# Side-chain edits in a minibinder for hypoxanthine phosphoribosyltransferase

Our target was hypoxanthine phosphoribosyltransferase from Gemmatimonadota: MTGDRAGHEIVYSEETISTRVRELGREVSDAYSEEDRLVVIGVLKGSFLFLADLVRAIAVPHEIDFLIASSYGDAMVSSGQVEFRCDPRTDVKGRAVLLVEDVIDSGMTMSKLVPRIESLGASRVDVISLLHKRVSAESLEPRWVGFDAPKSFLVGYGLDHAEAFRHLPYIASI

Our starting point was this 68-residue minibinder: GMTKAEYIEELQEQLKGFQENYREAEEGLAESIRTGAEPAIIRFYRRAASAVAFLIREARRLLREVRS

Backbone model:
Amino acid sequence: MTGDRAGHEIVYSEETISTRVRELGREVSDAYSEEDRLVVIGVLKGSFLFLADLVRAIAVPHEIDFLIASSYGDAMVSSGQVEFRCDPRTDVKGRAVLLVEDVIDSGMTMSKLVPRIESLGASRVDVISLLHKRVSAESLEPRWVGFDAPKSFLVGYGLDHAEAFRHLPYIASI
Amino acid sequence: GMTKAEYIEELQEQLKGFQENYREAEEGLAESIRTGAEPAIIRFYRRAASAVAFLIREARRLLREVRS
């Protein structure tokens, strides 16, 4: 197990992640019907593994779209401003929307994005995250959380630190 | 607001990123097999390649839909 080497500690094994993602897929599938015309939107580039695994575990008919947030600058995030490079291309009016993110800590991005998608006419907006790090008093709670994560830096399963560790099959703290 | 042309550009950039991730996963898989890495590492690279290949197909579908 490469996670036993000096420099990081395994927090969620590959099996634990895989089992949890399948559970989340079932829960999402039970929460929506075909009549909801579900749109699943990946929000951040760093979530591609979780997004791919999750949407392939969702059995209810759905469409997939991508939304790129221009909030990668630390100053813009710390100021509470989030600039979106685009709205989703898919018309969300009257549809259920599920926003997918790999890590939610302060909830600031989602607190701006959820009302934005609602203003576009979505009938319902829900949020799912793989990891939730409760580092602030923000009131936004994802409808589904894969794991309540420690506050340490987490790597693996597509999460990286300075482009290192993202190819680990598990999630580790460093 | 994003225009149709801006959306196409953003999707093309996302597709390029997924294609890069796919190449990296395939290279990692080949290296892991060559060096005899632990089975879990080999399995992970295979799953990563499969996951990003799925996203590539979805991005291509969206591009076809918006261009039609």

Let me walk you around the site. The target offered a hydrophobic surface built from a helix, carrying F48, L49, L51 and A52, and from strands, carrying L44, I64, F66 and I68. It also presented charged residues, including E14, D53, R56, D65, R85 and R89, and a loop running through H167, L168 and P169. The binder met all this with two helices.

Every structure and binding outcome here was computed, and none was measured. Each design was made from the best one up to that point, which I'll call the working design, and compared with it.

## Q14I

After Q14I, in the binder's first helix, the predicted affinity for the target was much higher. The glutamine had made no lasting contact, whereas the isoleucine settled against target L44, F66 and I68. Binder A48 also picked up target F48.

Those strand residues offered a greasy surface, so the likely explanation is that a branched hydrocarbon could cover it as a polar amide could not. Q14I went into the working design.

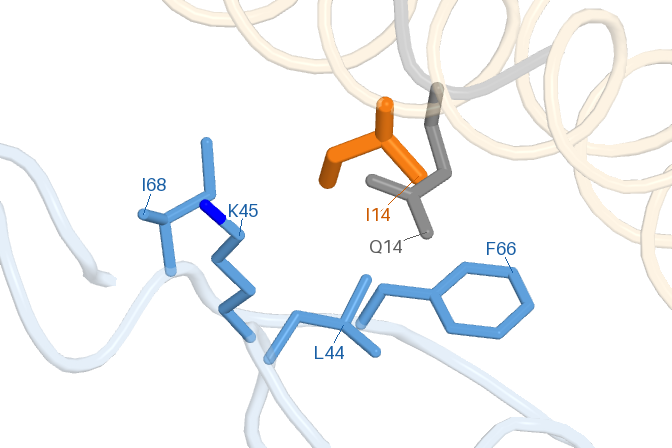
Q14I beside target L44, K45, F66 and I68, with the old side chain in gray, the new one in orange and target residues in blue. Only one of the repeated predictions is pictured each time, with dashes for its possible hydrogen bonds; the text counts only contacts that most of the models share.

## A51Q

With A51Q in place on the second helix, the binder was predicted to underperform the working design. The alanine had only grazed target F48, L49, A52 and R56. Glutamine pressed against the last three and hydrogen-bonded to target D53 and R56, while binder R57 ended up near target R56, positive against positive.

Notice that added contacts brought no predicted gain. Crowding and repulsion may have cost more than the hydrogen bonds returned. The alanine stayed.

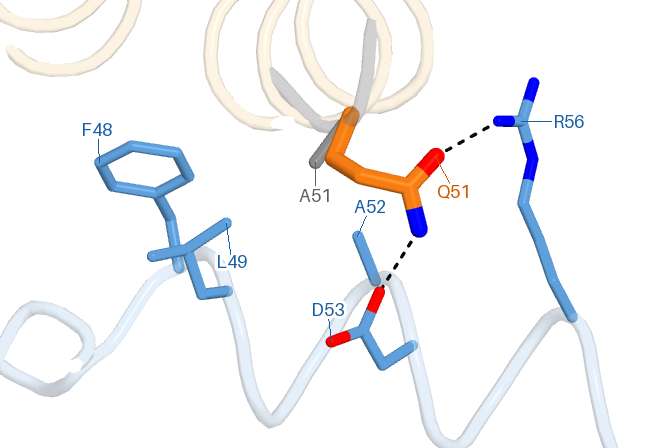
A51Q with target F48, L49, A52, D53 and R56.

## L55Y

The L55Y edit, also on the second helix, severely compromised predicted affinity. Leucine had nestled among target F48, L51, A52 and F66, bridging helix and strand. With tyrosine, the binder could not be placed reliably, so I have no new contacts to describe. Presumably a rigid ring with a polar tip suited that hydrophobic hollow poorly. Leucine was retained.

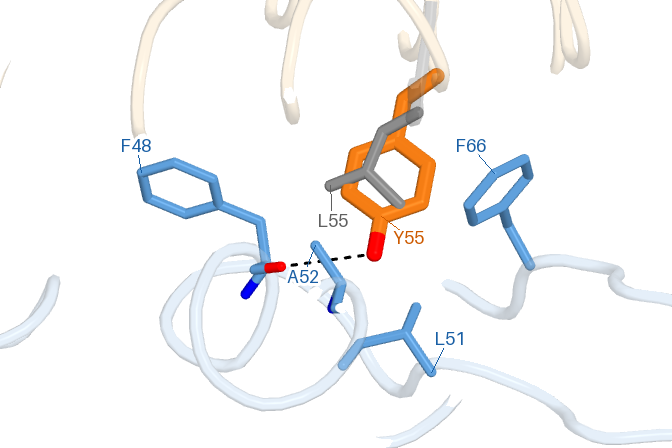
L55Y among target F48, L51, A52 and F66.

## E58D and L62Q

In the design combining E58D and L62Q, the modelled interaction with the target was greatly weakened. Both positions lay on the second helix, facing a target strand. Binder E58 had rested on target I64 and F66, which the shorter aspartate hardly reached. Binder L62 had covered target D65 and F66, and glutamine instead hydrogen-bonded to the backbone of target I64. Hydrogen bonds from binder Y7 to target D65 and from binder R61 to the target I64 backbone disappeared.

Uncovering target F66 probably hurt, but we can't divide the blame between the edits. Neither was kept.

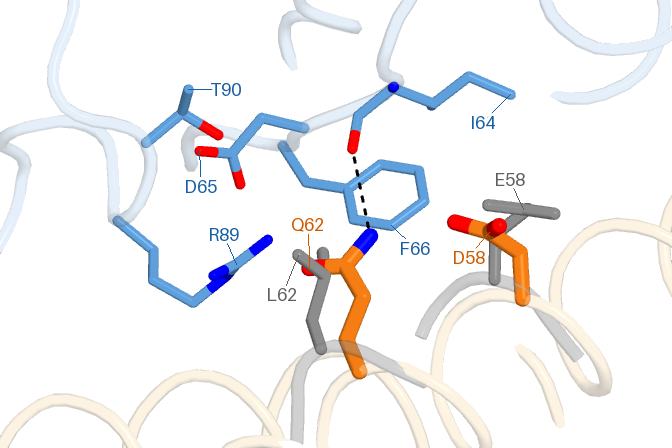
E58D and L62Q with target I64, D65, F66, R89 and T90.

## M2L

What M2L did, basically, was leave predicted binding about as it was. In the loop at the binder's start, methionine had touched target R85 and C86, and leucine held on to C86 alone. That suggests the contact with the arginine was worth little. The working design kept its methionine.

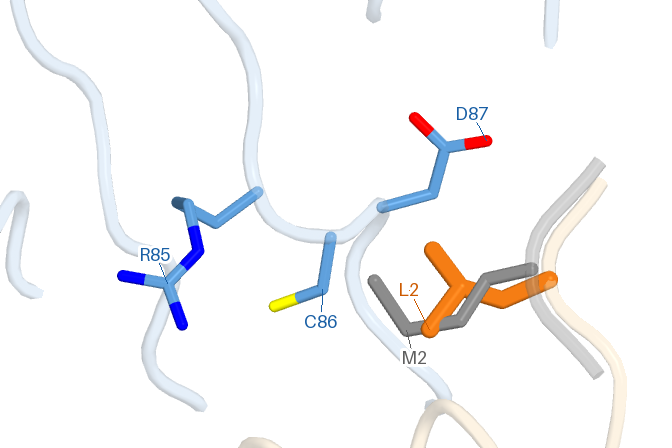
M2L near target R85, C86 and D87.

## E58Y

So here's the deal with the E58Y design: it was predicted to bind the target worse. Glutamate had lain across target I64 and F66. Tyrosine touched I64 and hydrogen-bonded to its backbone, but let go of F66. Meanwhile, binder R61 lost its own bond to that backbone, and binder F54 came away from target A52. My reading is that accommodating the ring disturbed its neighbours. The edit was dropped.

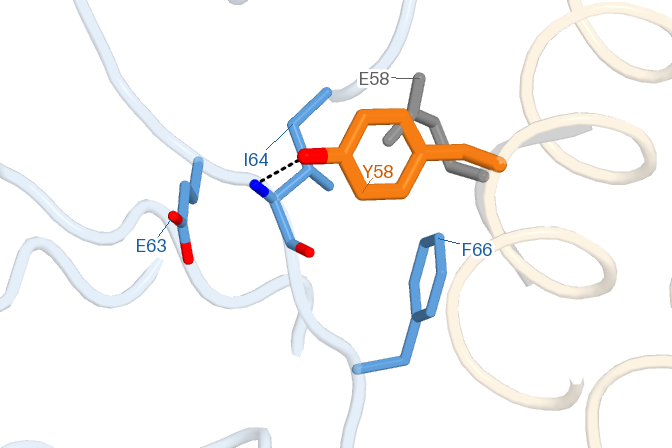
E58Y beside target E63, I64 and F66.

## E58Q

After E58Q, the computed affinity was about the same. Glutamine has nearly the shape of glutamate without the charge, and it lay on target I64 and F66 just as glutamate had. Elsewhere, binder M2 slipped off target R85. Apparently the negative charge at position 58 mattered little, and the working design was unchanged.

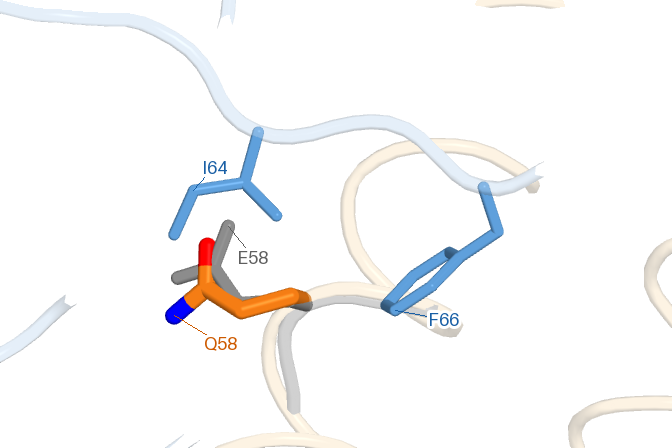
E58Q against target I64 and F66.

## A51V

With A51V in place, the binder fell far short of the working design in the predictions. Where alanine had lightly brushed the target helix, valine leaned on target F48 and A52. Binder A48 lost its contact with target F48, and binder R57 again approached the like charge of target R56.

Valine adds only two methyl groups, but right beside the backbone, where they cannot easily move aside. I'd infer that the helices met too closely here to admit them. Alanine remained.

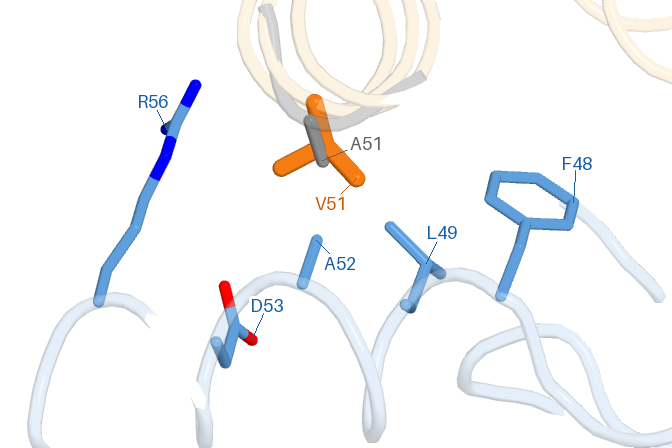
A51V with target F48, L49, A52, D53 and R56.

## N21M and L62I

The N21M and L62I edits together sharply compromised predicted affinity. On the binder's first helix, methionine touched target F48, as asparagine had. On the second, isoleucine kept the leucine's contact with target F66 but no longer reached D65. Binder A48 also parted from target F48.

The longer methionine may have crowded that ring, or isoleucine's branching may have fitted the strand less well. This design couldn't separate the two, and both were left behind.

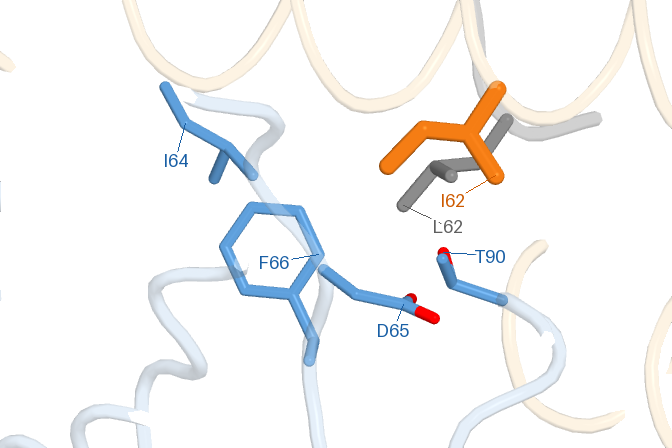
L62I near target I64, D65, F66 and T90.

## Y7Q and E58I

In the design with Y7Q and E58I, the modelled interaction was strengthened. On the first helix, glutamine gave up the tyrosine's hydrogen bond to target D65 but stayed against target R89. That arginine gained a salt bridge with binder E10 and a contact with binder L11. At binder position 58, isoleucine lay on target I64 and F66, as glutamate had, although binder R61 lost its backbone hydrogen bond to target I64.

Perhaps isoleucine better matched those hydrophobic partners, or perhaps removing the tyrosine ring let target R89 settle in. Neither edit was tested alone, and both entered the working design.

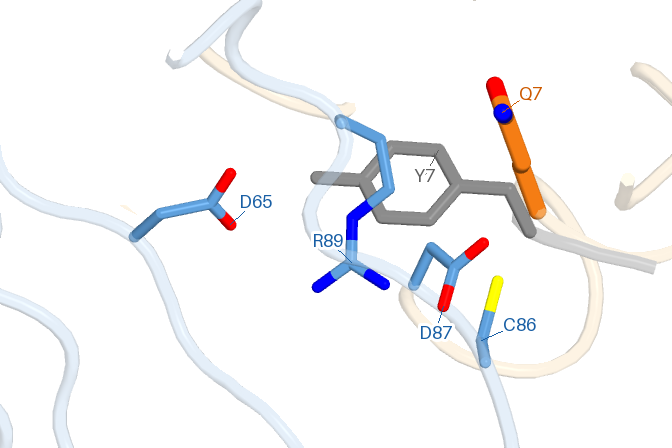
Y7Q with target D65, C86, D87 and R89.

## L55A

What L55A did was drastically reduce predicted binding. The leucine had been in contact with target F48, L51, A52 and F66, and with alanine no trustworthy bound arrangement emerged. A lone methyl group would probably leave that hollow empty. Taken with the tyrosine result, this suggested a need for a hydrophobic side chain of about leucine's size. L55 stayed in the binder.

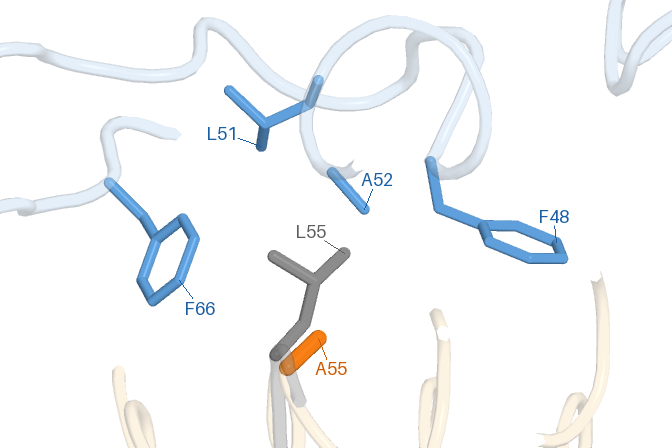
L55A, laid onto the earlier design's pose, among target F48, L51, A52 and F66.

## A51Y

Here's the deal with A51Y: this design was expected to bind far worse. In the working design the alanine now sat directly on target F48, and with tyrosine the prediction gave no dependable placement for the binder. A large ring most likely had nowhere to go between the helices, so the edit was set aside.

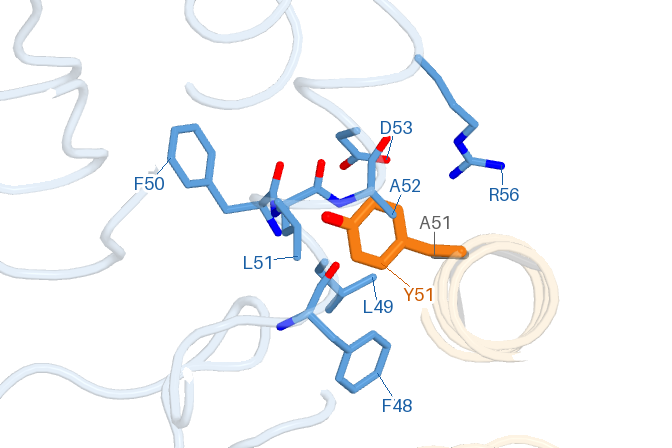
A51Y, laid onto the earlier design's pose, with target F48 through D53 and R56.

## R47N

After R47N, on the second helix, the predicted affinity was much lower. Arginine had formed a salt bridge with target D53, whereas the short, neutral asparagine found no stable partner. Binder S50 gained a hydrogen bond to target R56, but binder F44 lost target Y157, and binder A48 and A51 both lost target F48.

The long, positive side chain plausibly tethered this stretch of helix and helped the nearby packing hold. Arginine was kept.

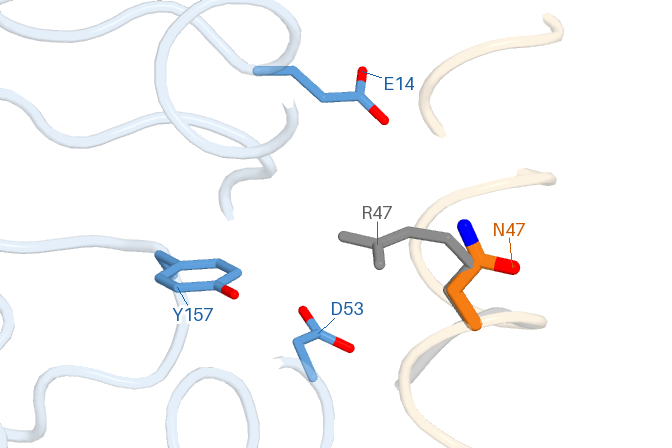
R47N near target E14, D53 and Y157.

## V52A

With V52A in place on its second helix, the binder was predicted to outbind the working design. Valine and alanine both touched target F48, so the local contacts alone don't explain it. Further away, binder E24 gained target H167 and binder S50 hydrogen-bonded to target R56, while binder F44 lost target Y157.

One possibility is that the smaller side chain let the binder sit more comfortably around target F48. V52A was carried forward.

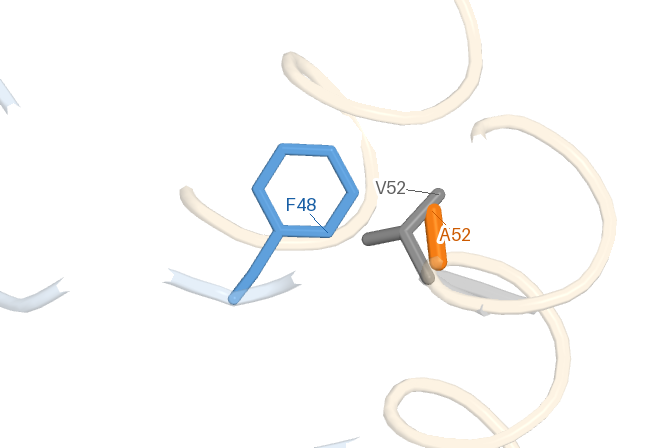
V52A beside target F48.

## A59V

The A59V edit left predicted affinity essentially untouched. From the second helix, alanine had only skimmed target F66, and valine made fuller contact with it. There seemed to be room here, but with binder I14, F18, L55, I58 and L62 already around that ring, there may have been little left to bury. The working design retained alanine.

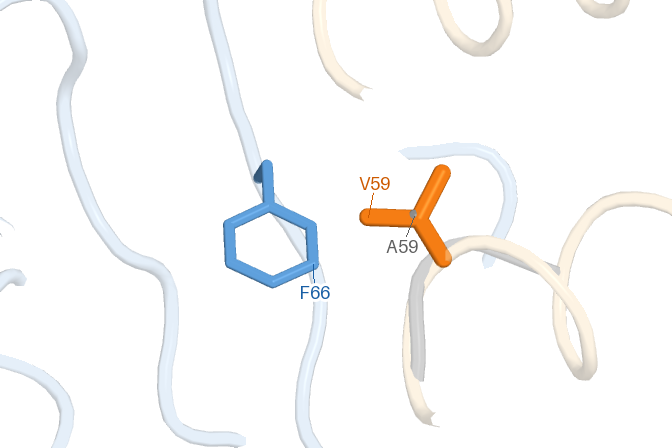
A59V beside target F66.

## F44H and A51T

In the design carrying F44H and A51T, the computed interaction was weakened. Binder F44, on the second helix, had spread across target L49, H167, L168 and P169, and the more polar histidine kept only P169. Threonine preserved the alanine's contact with target F48, added L49 and hydrogen-bonded to target R56, which lost its bond to binder S50. Binder E24 left target H167 and lay near the like charge of target E163.

A looser hold on the loop could explain the result, as could extra bulk at binder position 51. Neither edit was adopted.

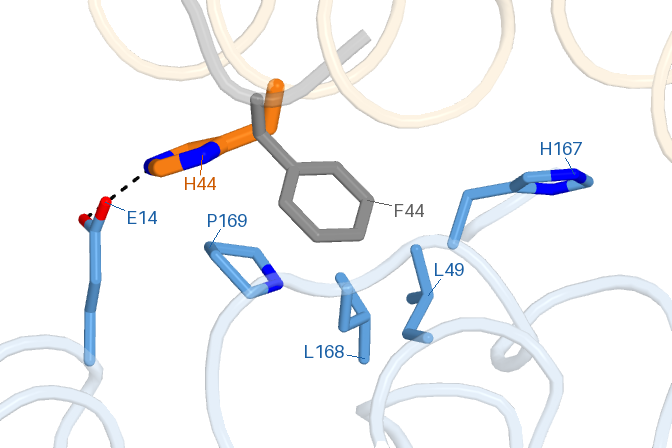
F44H with target E14, L49, H167, L168 and P169.

## I58F

What I58F did, in the prediction, was reduce binding. Phenylalanine touched target I64 and F66, just as isoleucine had, and the only loss was a distant one, between binder E24 and target H167. The contacts offered no clear explanation, though the earlier tyrosine result also hinted that rings fitted this position poorly. Isoleucine stayed.

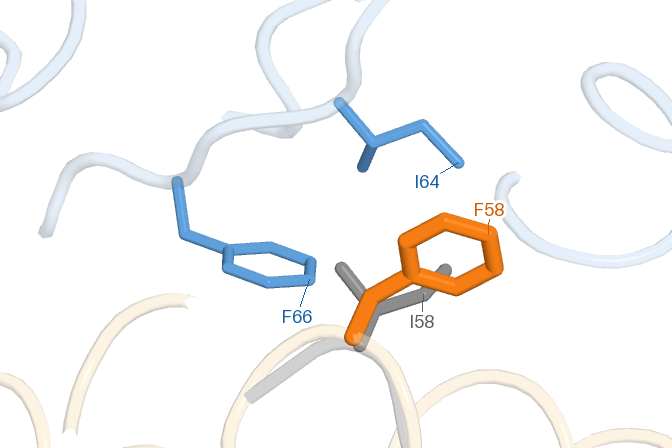
I58F against target I64 and F66.

## Y7Q, Q14I, V52A and E58I together

The best design overall carried these four edits and was predicted to bind far better than the start.

Here is its sequence: GMTKAEQIEELQEILKGFQENYREAEEGLAESIRTGAEPAIIRFYRRAASAAAFLIRIARRLLREVRS

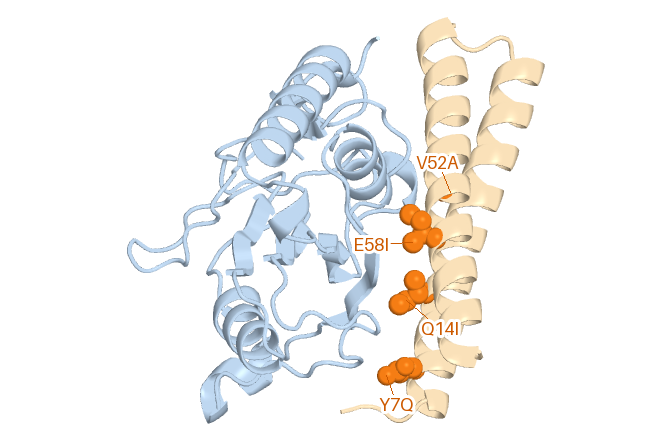
The whole final complex, with the target in pale blue, the binder in pale orange and the side chains that differ from the start as orange spheres.

So what did this target want? The predictions favored hydrophobic cover for its strands, with binder I14 on target L44, F66 and I68, and binder L55 between target F48, L51, A52 and F66. At binder position 58 they favored isoleucine, at least alongside Q7. Binder F44 and L62 also looked worth keeping, though each was changed only as part of a pair.

Against the target helix, the predictions favored alanine at binder positions 51 and 52, next to target F48, and arginine at binder position 47, which finished in salt bridges with target E14 and D53.

They argued against enlarging binder A51, placing an aromatic ring at 58, making 55 much larger or smaller, or shortening and neutralizing 47. The favored binder was hydrophobic over the strands, small where it passed the target's F48, and positive opposite the target's D53.